# Nanobody variants against small nuclear ribonucleoprotein G

The target is eukaryotic small nuclear ribonucleoprotein G, a member of the Sm ring of spliceosomal particles. The site lies mainly on its β-strands, where hydrophobic side chains sit among polar and charged ones.

Target sequence: MSKAHPPELKKFMDKKLSMKLNGGRHVQGILRGFDPFMNLVIDECVEMATSGQQNNIGMVVIRGSSIIMLEALQRV

Starting nanobody (VHH) sequence: QLQLVESGGGLVQAGGSMRLSCAASGTESIAYMGWHRQAPGKQRELVARIFGGIPYYDDSVKGRFTISRDNTKNTVYLQMNSLKVEDTAVYYCAAIPAETEDDPIDRQYWGQGTQVTVSS

The predicted pose of the binder on its target:
């Protein structure tokens, strides 16, 4: 899996991403949009709880300032 | 609490035009606004959305529908031209508020829907 830099986000449109957020949170979903500040529109978003439980949260906006790590789960 | 009020739906003949509006209230800022539709017996599908000022359209409506947003009123519009019978559906407004807390994830809210019926 590759890590994306902000300028490369266009290449990841419509691809499934894995994102590590502040506070040890981990989410996955499909990139549907972004802005210059790396705020992301994520579809079919699933939060991976530390217990192993997966929580479907649907379409969301992820705050760019909270993203510690971002990588594509699909080849770009 | 974010509330969404749709308006503008109704009956229109094929080839006609219609404009839907959706006003959001109950929050100071909205990050994302969009339109989905659900035909009888089918799943709700994305029609159009706008985020960061950039519109995005489902292929089935490209060139016929235009989404626009008035950020000063937290209102999104869907201009629908060259309507087809296949566009008949309940149209739902969707919005995602801008972060107002420390939670980095903002969730989508739905309106109650407005019926659009296109007759041949």
């Amino acid at each position: 899996m590759s890590k994306a830099h902000p300028p490369e986000l266009k290449k990841f449109m419509d691809k499934k991403l894995s994102m590590k957020l502040n506070g040890g949170r981990h989410v996955q979903g499909i990139l549907r949009g972004f802005d210059p500040f790396m705020n992301l529109v994520i579809d079919e978003c699933v939060e991976m709880a530390t217990s192993g439980q997966q929580n479907n949260i649907g379409m969301v906006v992820i705050r760019g300032s909270s993203i510690i790590m971002l990588e594509a789960l699909q080849r770009v | 609490q974010l509330q969404l009020v749709e308006s503008g739906g109704g009956l229109v003949q094929a080839g006609g035009s219609m404009r839907l509006s959706c006003a959001a209230s109950g929050t100071e800022s909205i990050a994302y606004m969009g339109w989905h539709r659900q035909a009888p017996g089918k799943q709700r599908e994305l029609v159009a959305r706008i985020f960061g000022g950039i519109p995005y359209y489902d292929d089935s409506v490209k060139g016929r529908f235009t989404i626009s947003r008035d950020n000063t009123k937290n209102t999104v519009y869907l201009q629908m031209n060259s309507l087809k019978v296949e566009d008949t559906a309940v149209y739902y407004c969707a919005a995602i508020p801008a972060e107002t807390e420390d939670d980095p994830i903002d969730r989508q809210y739905w309106g109650q829907g407005t019926q659009v019926t296109v007759s041949s």

Every structure and binding outcome described here comes from computation, with no experimental measurement behind it. Residues are numbered sequentially along each chain, not by an antibody scheme. All swaps are in the binder, and each mutant is built from and compared with the current lead, initially the starting design.

Mutant 1. Variant p.Arg49Asn with p.Phe51Ile is predicted to be affinity-preserving, and the current lead stays. In CDR2, Arg49 hydrogen-bonds to the backbone of target Arg32, whereas Asn49 only grazes target Arg32 and Val41. Ile51 keeps the phenylalanine's contacts with target Gly33, Phe34, Asp35, Asn39 and Val41 but loses Val61. Nearby packing shifts, perhaps compensating: binder Tyr32 moves from target Met59 to Val61, Ile96 also leaves Met59, and binder His36 and Leu46 reach target Met59 and Arg32, respectively.

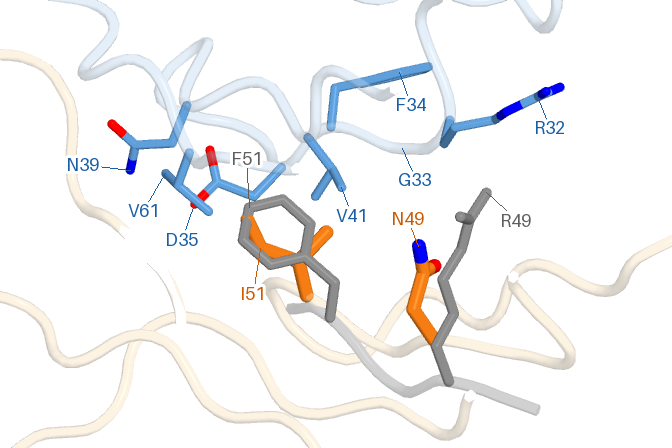
Swaps p.Arg49Asn and p.Phe51Ile, with old side chains in gray, new ones in orange, and target residues including Arg32, Phe34 and Val41 in blue. Here and below, any dashes link polar atoms that lie close in one sampled model; the text counts only contacts that most of the models share.

Mutant 2. All told, the p.Glu99Tyr and p.Ile105Val variant is predicted to bind more weakly. In the current lead's CDR3, Glu99 only brushes target Arg63, while Ile105 rests against target Leu21, Ile57, Val60 and Ile62. The mutant cannot be placed reliably, but valine may cover that hydrophobic patch less fully.

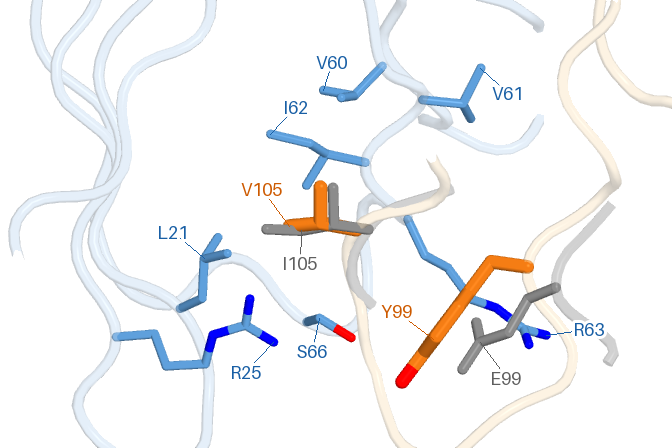
Swaps p.Glu99Tyr and p.Ile105Val with target Leu21, Val60, Ile62 and Arg63.

Mutant 3. When p.Phe51Leu and p.Pro104Leu are applied, modelled binding weakens. Phe51 normally covers the target surface around Phe34, and Pro104 in CDR3 touches target Ser66 and shares a main-chain hydrogen bond with target Arg63. No dependable complex emerges, and the effects of losing the two rings cannot be separated.

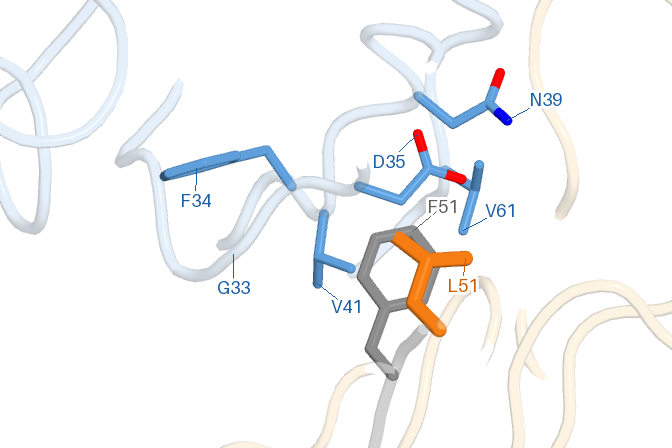
Swap p.Phe51Leu with target Phe34, Asp35, Asn39 and Val41.

Mutant 4. With p.Ala98Glu and p.Pro104Trp, binding is expected to decrease relative to the current lead. Ala98 in CDR3 makes only glancing contact with target Arg63, the backbone partner of Pro104. Glutamate could in principle pair with that arginine, but the new contacts are uncertain, and the added charge or the bulky indole may disturb the loop.

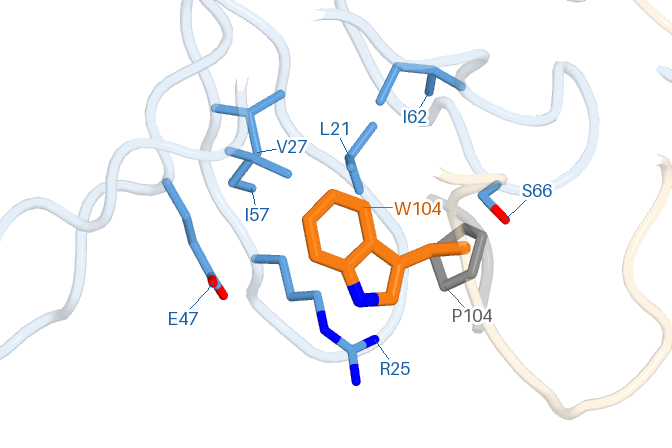
Swap p.Pro104Trp with target Leu21, Arg25, Ile62 and Ser66.

Mutant 5. Variant p.Tyr32His with p.Ile105Leu is predicted to be affinity-lowering. Tyr32 in CDR1 lies against target Val41 and Met59. Histidine is smaller and less hydrophobic, while leucine changes the branching at the patch beneath Ile105. Either could spoil the fit, though no trustworthy structure shows how.

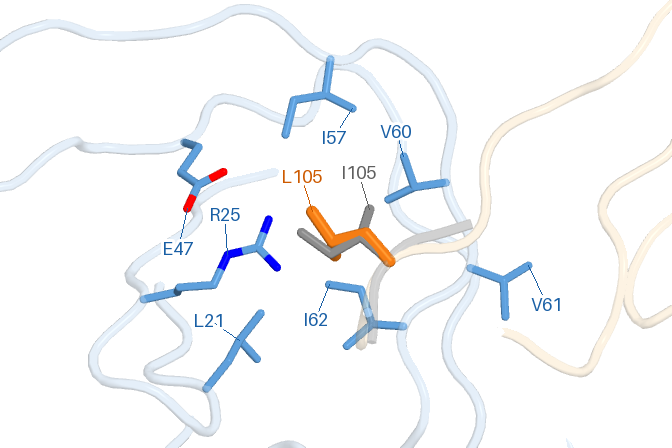
Swap p.Ile105Leu with target Leu21, Ile57, Val60 and Ile62.

Mutant 6. The p.Ile96Leu and p.Ile105His variant is computed to bind more weakly. Ile96 in CDR3 lies along target Met59, Val60 and Val61, so both swaps alter hydrophobic contacts on one strand. The new arrangement is unresolved, but a polar imidazole plausibly suits that surface poorly.

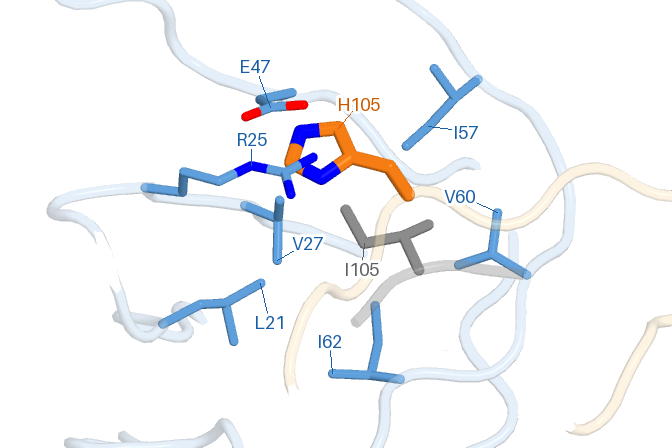
Swap p.Ile105His, superimposed on the earlier design's pose, with target Leu21, Val60 and Ile62.

Mutant 7. When p.Glu99Val and p.Pro104Tyr are applied, predicted binding weakens. Valine replaces a side chain that scarcely reaches target Arg63, and tyrosine replaces the proline bonded to that residue's backbone. The mutant has no settled placement. Loss of Pro104, shared with mutants 3 and 4, is a possible cause.

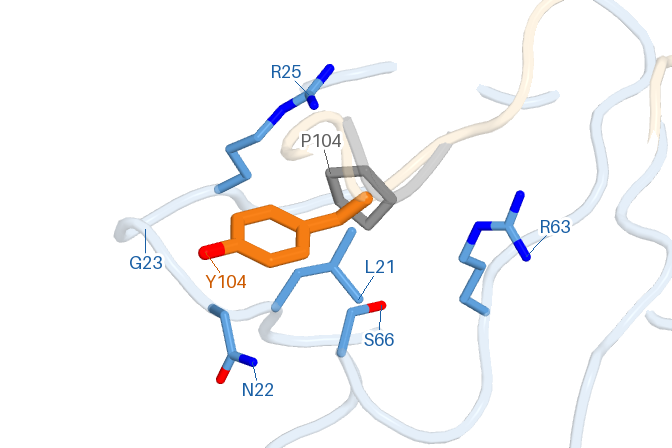
Swap p.Pro104Tyr with target Leu21, Arg25, Arg63 and Ser66.

Mutant 8. With p.Pro97Thr, binding is expected to fall below that of the current lead. Pro97 in CDR3 has no stable contact with the target, and the mutant yields no reliable complex, so contacts do not explain the loss. Proline may help by restricting the shape of the loop.

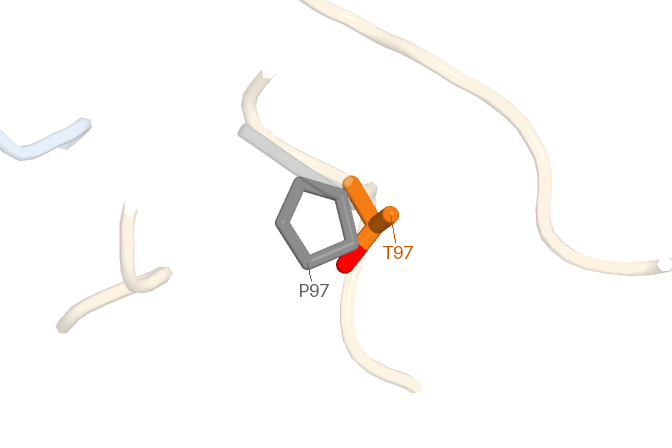
Swap p.Pro97Thr, with no target residue near enough to draw.

Mutant 9. Variant p.Ile105Val is computed to be affinity-lowering, so this swap from mutant 2 is unfavorable by itself. Valine keeps isoleucine's β-branch but has one carbon fewer. Its contacts are undetermined, though the result suggests that the patch formed by target Leu21, Ile57, Val60 and Ile62 needs the longer reach.

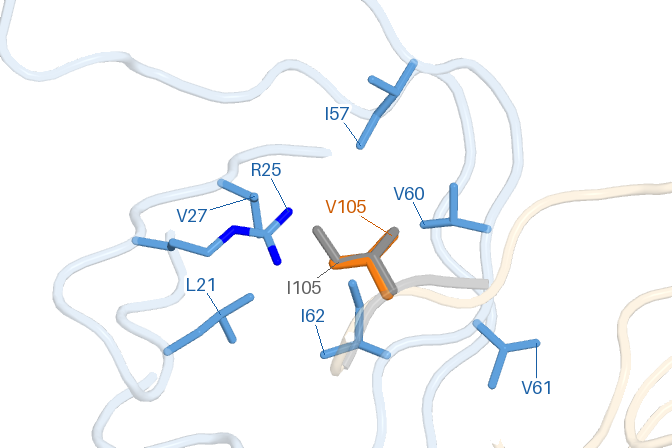
Swap p.Ile105Val with target Leu21, Ile57, Val60 and Ile62.

Mutant 10. All told, the p.Pro104Thr variant is predicted to bind more weakly. Threonine could still offer a main-chain carbonyl to target Arg63, yet no convincing bound structure results. Together with the leucine, tryptophan and tyrosine mutants, this suggests that the proline ring matters, perhaps by holding the backbone ready for that hydrogen bond.

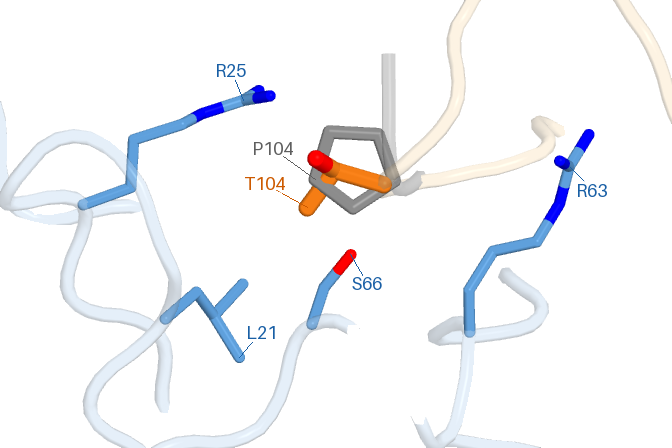
Swap p.Pro104Thr with target Leu21, Arg25, Arg63 and Ser66.

Mutant 11. When p.Ile96Met and p.Asp103Tyr are applied, modelled binding weakens sharply. Flexible methionine replaces the branched side chain lying on target Met59 to Val61, and tyrosine cannot form the salt bridge between Asp103 in CDR3 and target Arg25. The complex is too uncertain to interpret, and either swap may contribute.

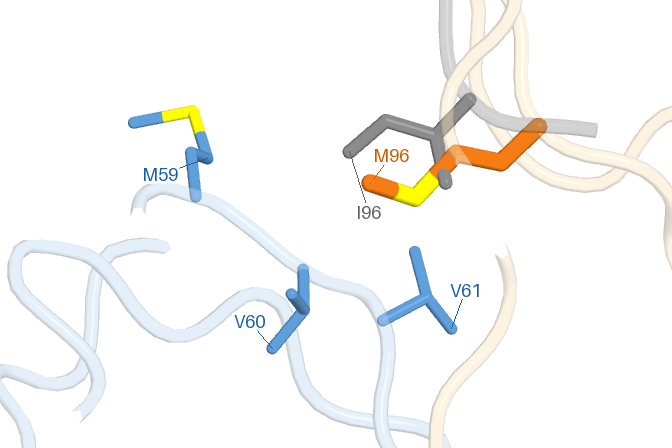
Swap p.Ile96Met with target Met59, Val60 and Val61.

Mutant 12. With p.Pro97Gln and p.Arg107Ile, binding is expected to decrease. Arg107 in CDR3 leans on target Ile57, a contact that isoleucine might seem to suit, but the mutant cannot be positioned with confidence. Removing Pro97 may unsettle the loop, as proposed for mutant 8, leaving the effect of Ile107 unknown.

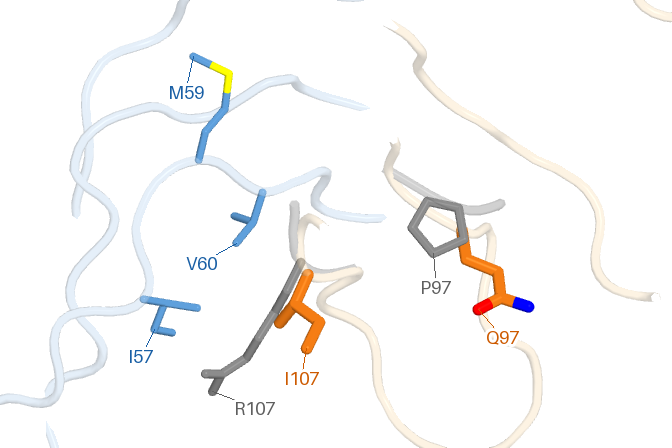
Swaps p.Pro97Gln and p.Arg107Ile with target Ile57, Met59 and Val60.

Mutant 13. Variant p.Arg49Gln with p.Ile96Met is predicted to be affinity-lowering. The original residues bond to the backbone of target Arg32 and cover target Met59 to Val61, respectively; the new contacts are unresolved. All three mutants replacing Ile96 fare worse, hinting that its shape matters, although each carries a second swap.

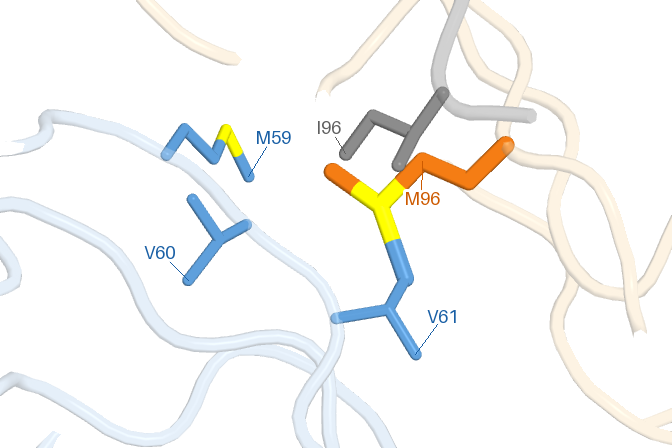
Swap p.Ile96Met beside target Met59, Val60 and Val61.

Mutant 14. The p.Arg49Glu and p.Phe51His variant is computed to bind more weakly. Glutamate cannot donate arginine's hydrogen bond to the backbone of target Arg32, and histidine is more polar than the phenylalanine over target Phe34 and Val41. Without a reliable structure, both explanations remain inferences.

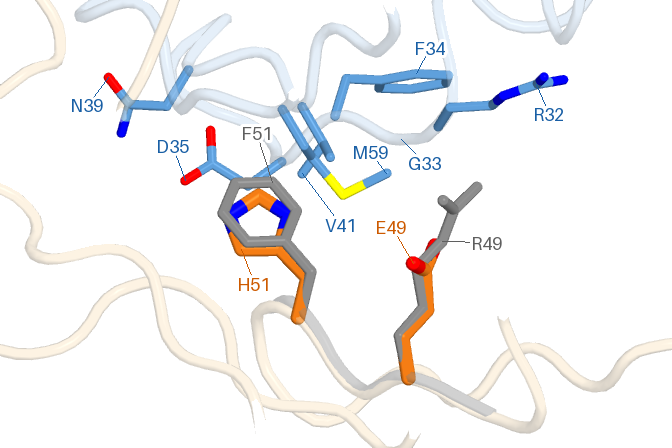
Swaps p.Arg49Glu and p.Phe51His, superimposed on the earlier design's pose, with target Arg32, Phe34 and Val41.

Mutant 15. When p.Glu99Pro is applied, predicted binding strengthens, and this mutant becomes the current lead. Where glutamate only skimmed target Arg63, proline nestles against target Asn39, Val61 and Arg63. Its compact ring adds packing and may also stiffen CDR3. The gain comes even though binder Asp103 loses its salt bridge to target Arg25 and binder Ile105 loses contact with target Ile57.

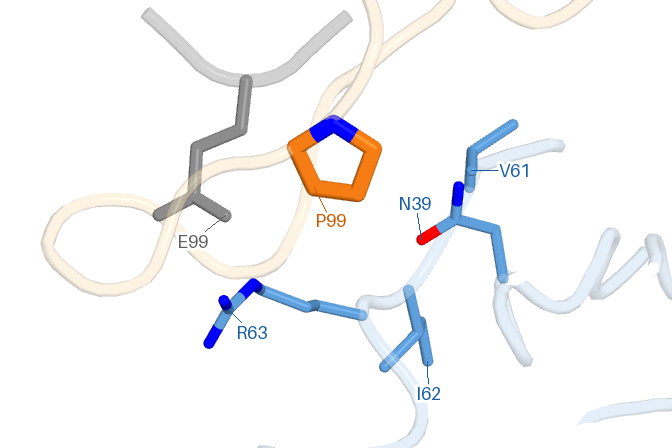
Swap p.Glu99Pro with target Asn39, Val61, Ile62 and Arg63.

Mutant 16. With p.Tyr32Phe and p.Phe51Tyr, binding is expected to drop far below that of the current lead. One hydroxyl leaves the ring beside target Val41 and Met59, and another appears on the ring covering target Gly33 to Asp35. No credible complex is obtained. Burying a hydroxyl at position 51 could be costly, but this pair does not isolate it.

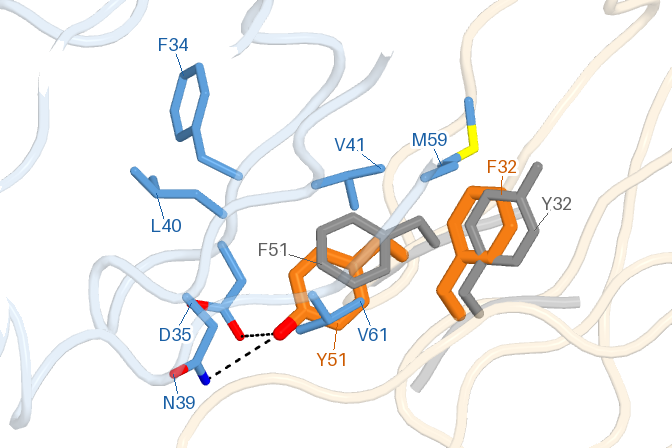
Swaps p.Tyr32Phe and p.Phe51Tyr with target Phe34, Asp35, Val41 and Met59.

Mutant 17. Variant p.Pro99Ala is predicted to be strongly affinity-lowering. Proline contacts target Asn39, Val61 and Arg63, whereas the alanine mutant has no well-defined placement. The benefit in mutant 15 therefore probably comes from the ring's packing or rigidity, since alanine also lacks glutamate's charge.

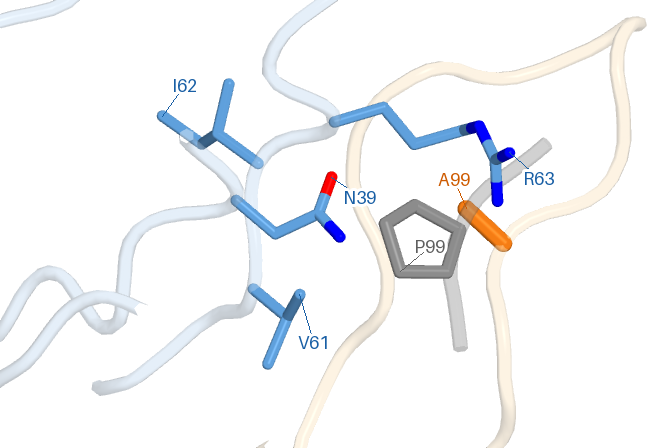
Swap p.Pro99Ala with target Asn39, Val61, Ile62 and Arg63.

Mutant 18. All told, the p.Ile105Asp variant is predicted to bind more weakly. Ile105 in the current lead touches target Leu21, Arg25, Val60 and Ile62. Aspartate holds no lasting contact, and binder Pro99 also parts from target Asn39. Despite the nearby arginine, this patch appears to prefer hydrophobic bulk to a negative charge.

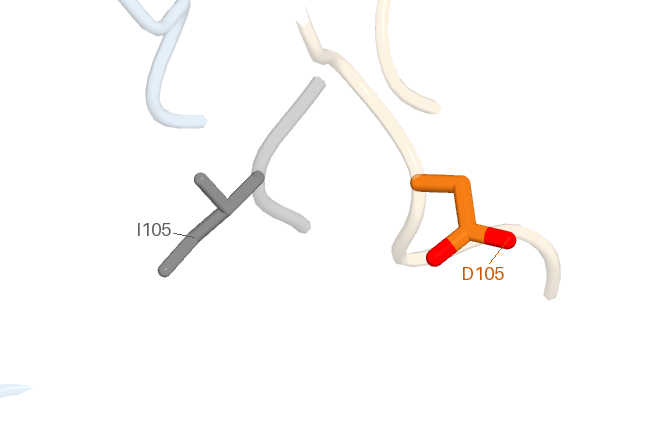
Swap p.Ile105Asp, with the old binder superimposed on the new pose and no target residue near enough to draw.

Mutant 19. When p.Tyr32Phe and p.Asp106Ile are applied, modelled binding strengthens greatly, and both swaps are kept. Phe32 retains the packing on target Val41 and Met59, and Ile106 in CDR3 retains the main-chain hydrogen bond to target Val61, while binder Pro104 loses contact with target Ser66. These contacts do not explain the gain. Asp106 forms a salt bridge with target Arg63 in the starting design but no longer does so before this swap, so its charge may be dispensable, and β-branched isoleucine may favor strand pairing. Neither swap is tested alone, although the presence of Phe32 here points to Tyr51 as the likelier liability in mutant 16.

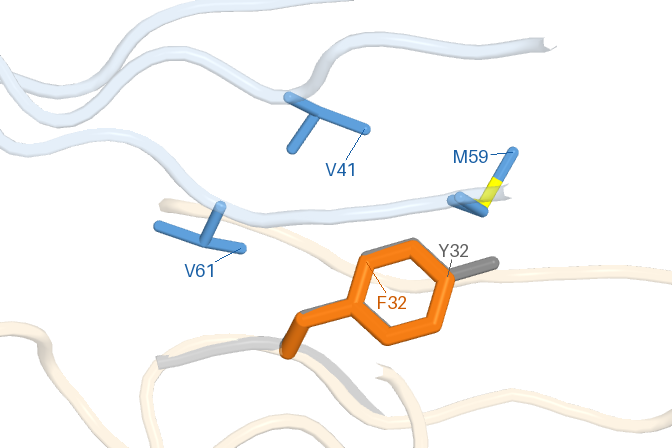
Swap p.Tyr32Phe with target Val41, Met59 and Val61.

The best design overall is mutant 19, which carries p.Tyr32Phe, p.Glu99Pro and p.Asp106Ile. Its interface is modelled with confidence, and its predicted binding is far better than that of the starting design.

Final sequence: QLQLVESGGGLVQAGGSMRLSCAASGTESIAFMGWHRQAPGKQRELVARIFGGIPYYDDSVKGRFTISRDNTKNTVYLQMNSLKVEDTAVYYCAAIPAPTEDDPIIRQYWGQGTQVTVSS

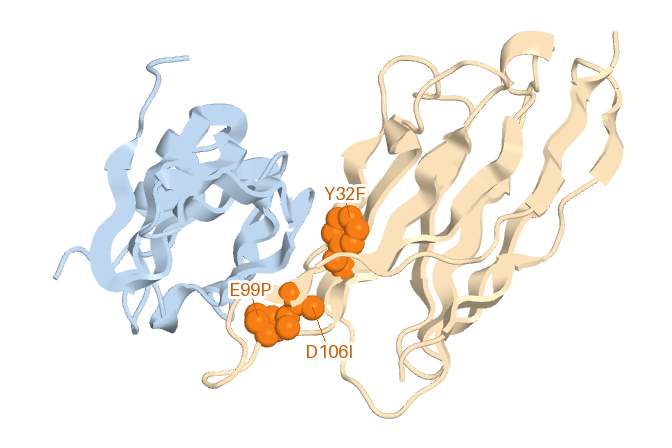
The whole final complex, with the target in pale blue, the binder in pale orange and side chains that differ from the start as orange spheres.

The predictions favor a binder whose CDR3 pairs with the target strand from Met59 to Arg63. Binder Gln108, Ile106 and Pro104 make main-chain hydrogen bonds to target Met59, Val61 and Arg63, respectively. Around this pairing, binder Ile96 covers target Met59 to Val61, and binder Ile105 meets target Leu21, Arg25, Val60 and Ile62. Proline is favored at binder positions 99 and 104, where it touches the target, and at 97, where it probably shapes the loop. Binder Glu101 and Arg107 add contacts with target Arg63 and Ile57.

Outside CDR3, the favored binder places an aromatic ring at position 32 against target Val41 and Met59, with the best result coming from Phe32 together with Ile106. It also has a nonpolar side chain at 51 over target Gly33 to Asp35, and Arg49 at the backbone of target Arg32, although Asn49 with Ile51 does about as well in the starting design. The predictions argue against replacing any of the three prolines and against shortening or charging position 105. Less certainly, because the evidence comes from paired swaps, they also disfavor polar rings at 51, leucine or histidine at 105, and leucine or methionine at 96.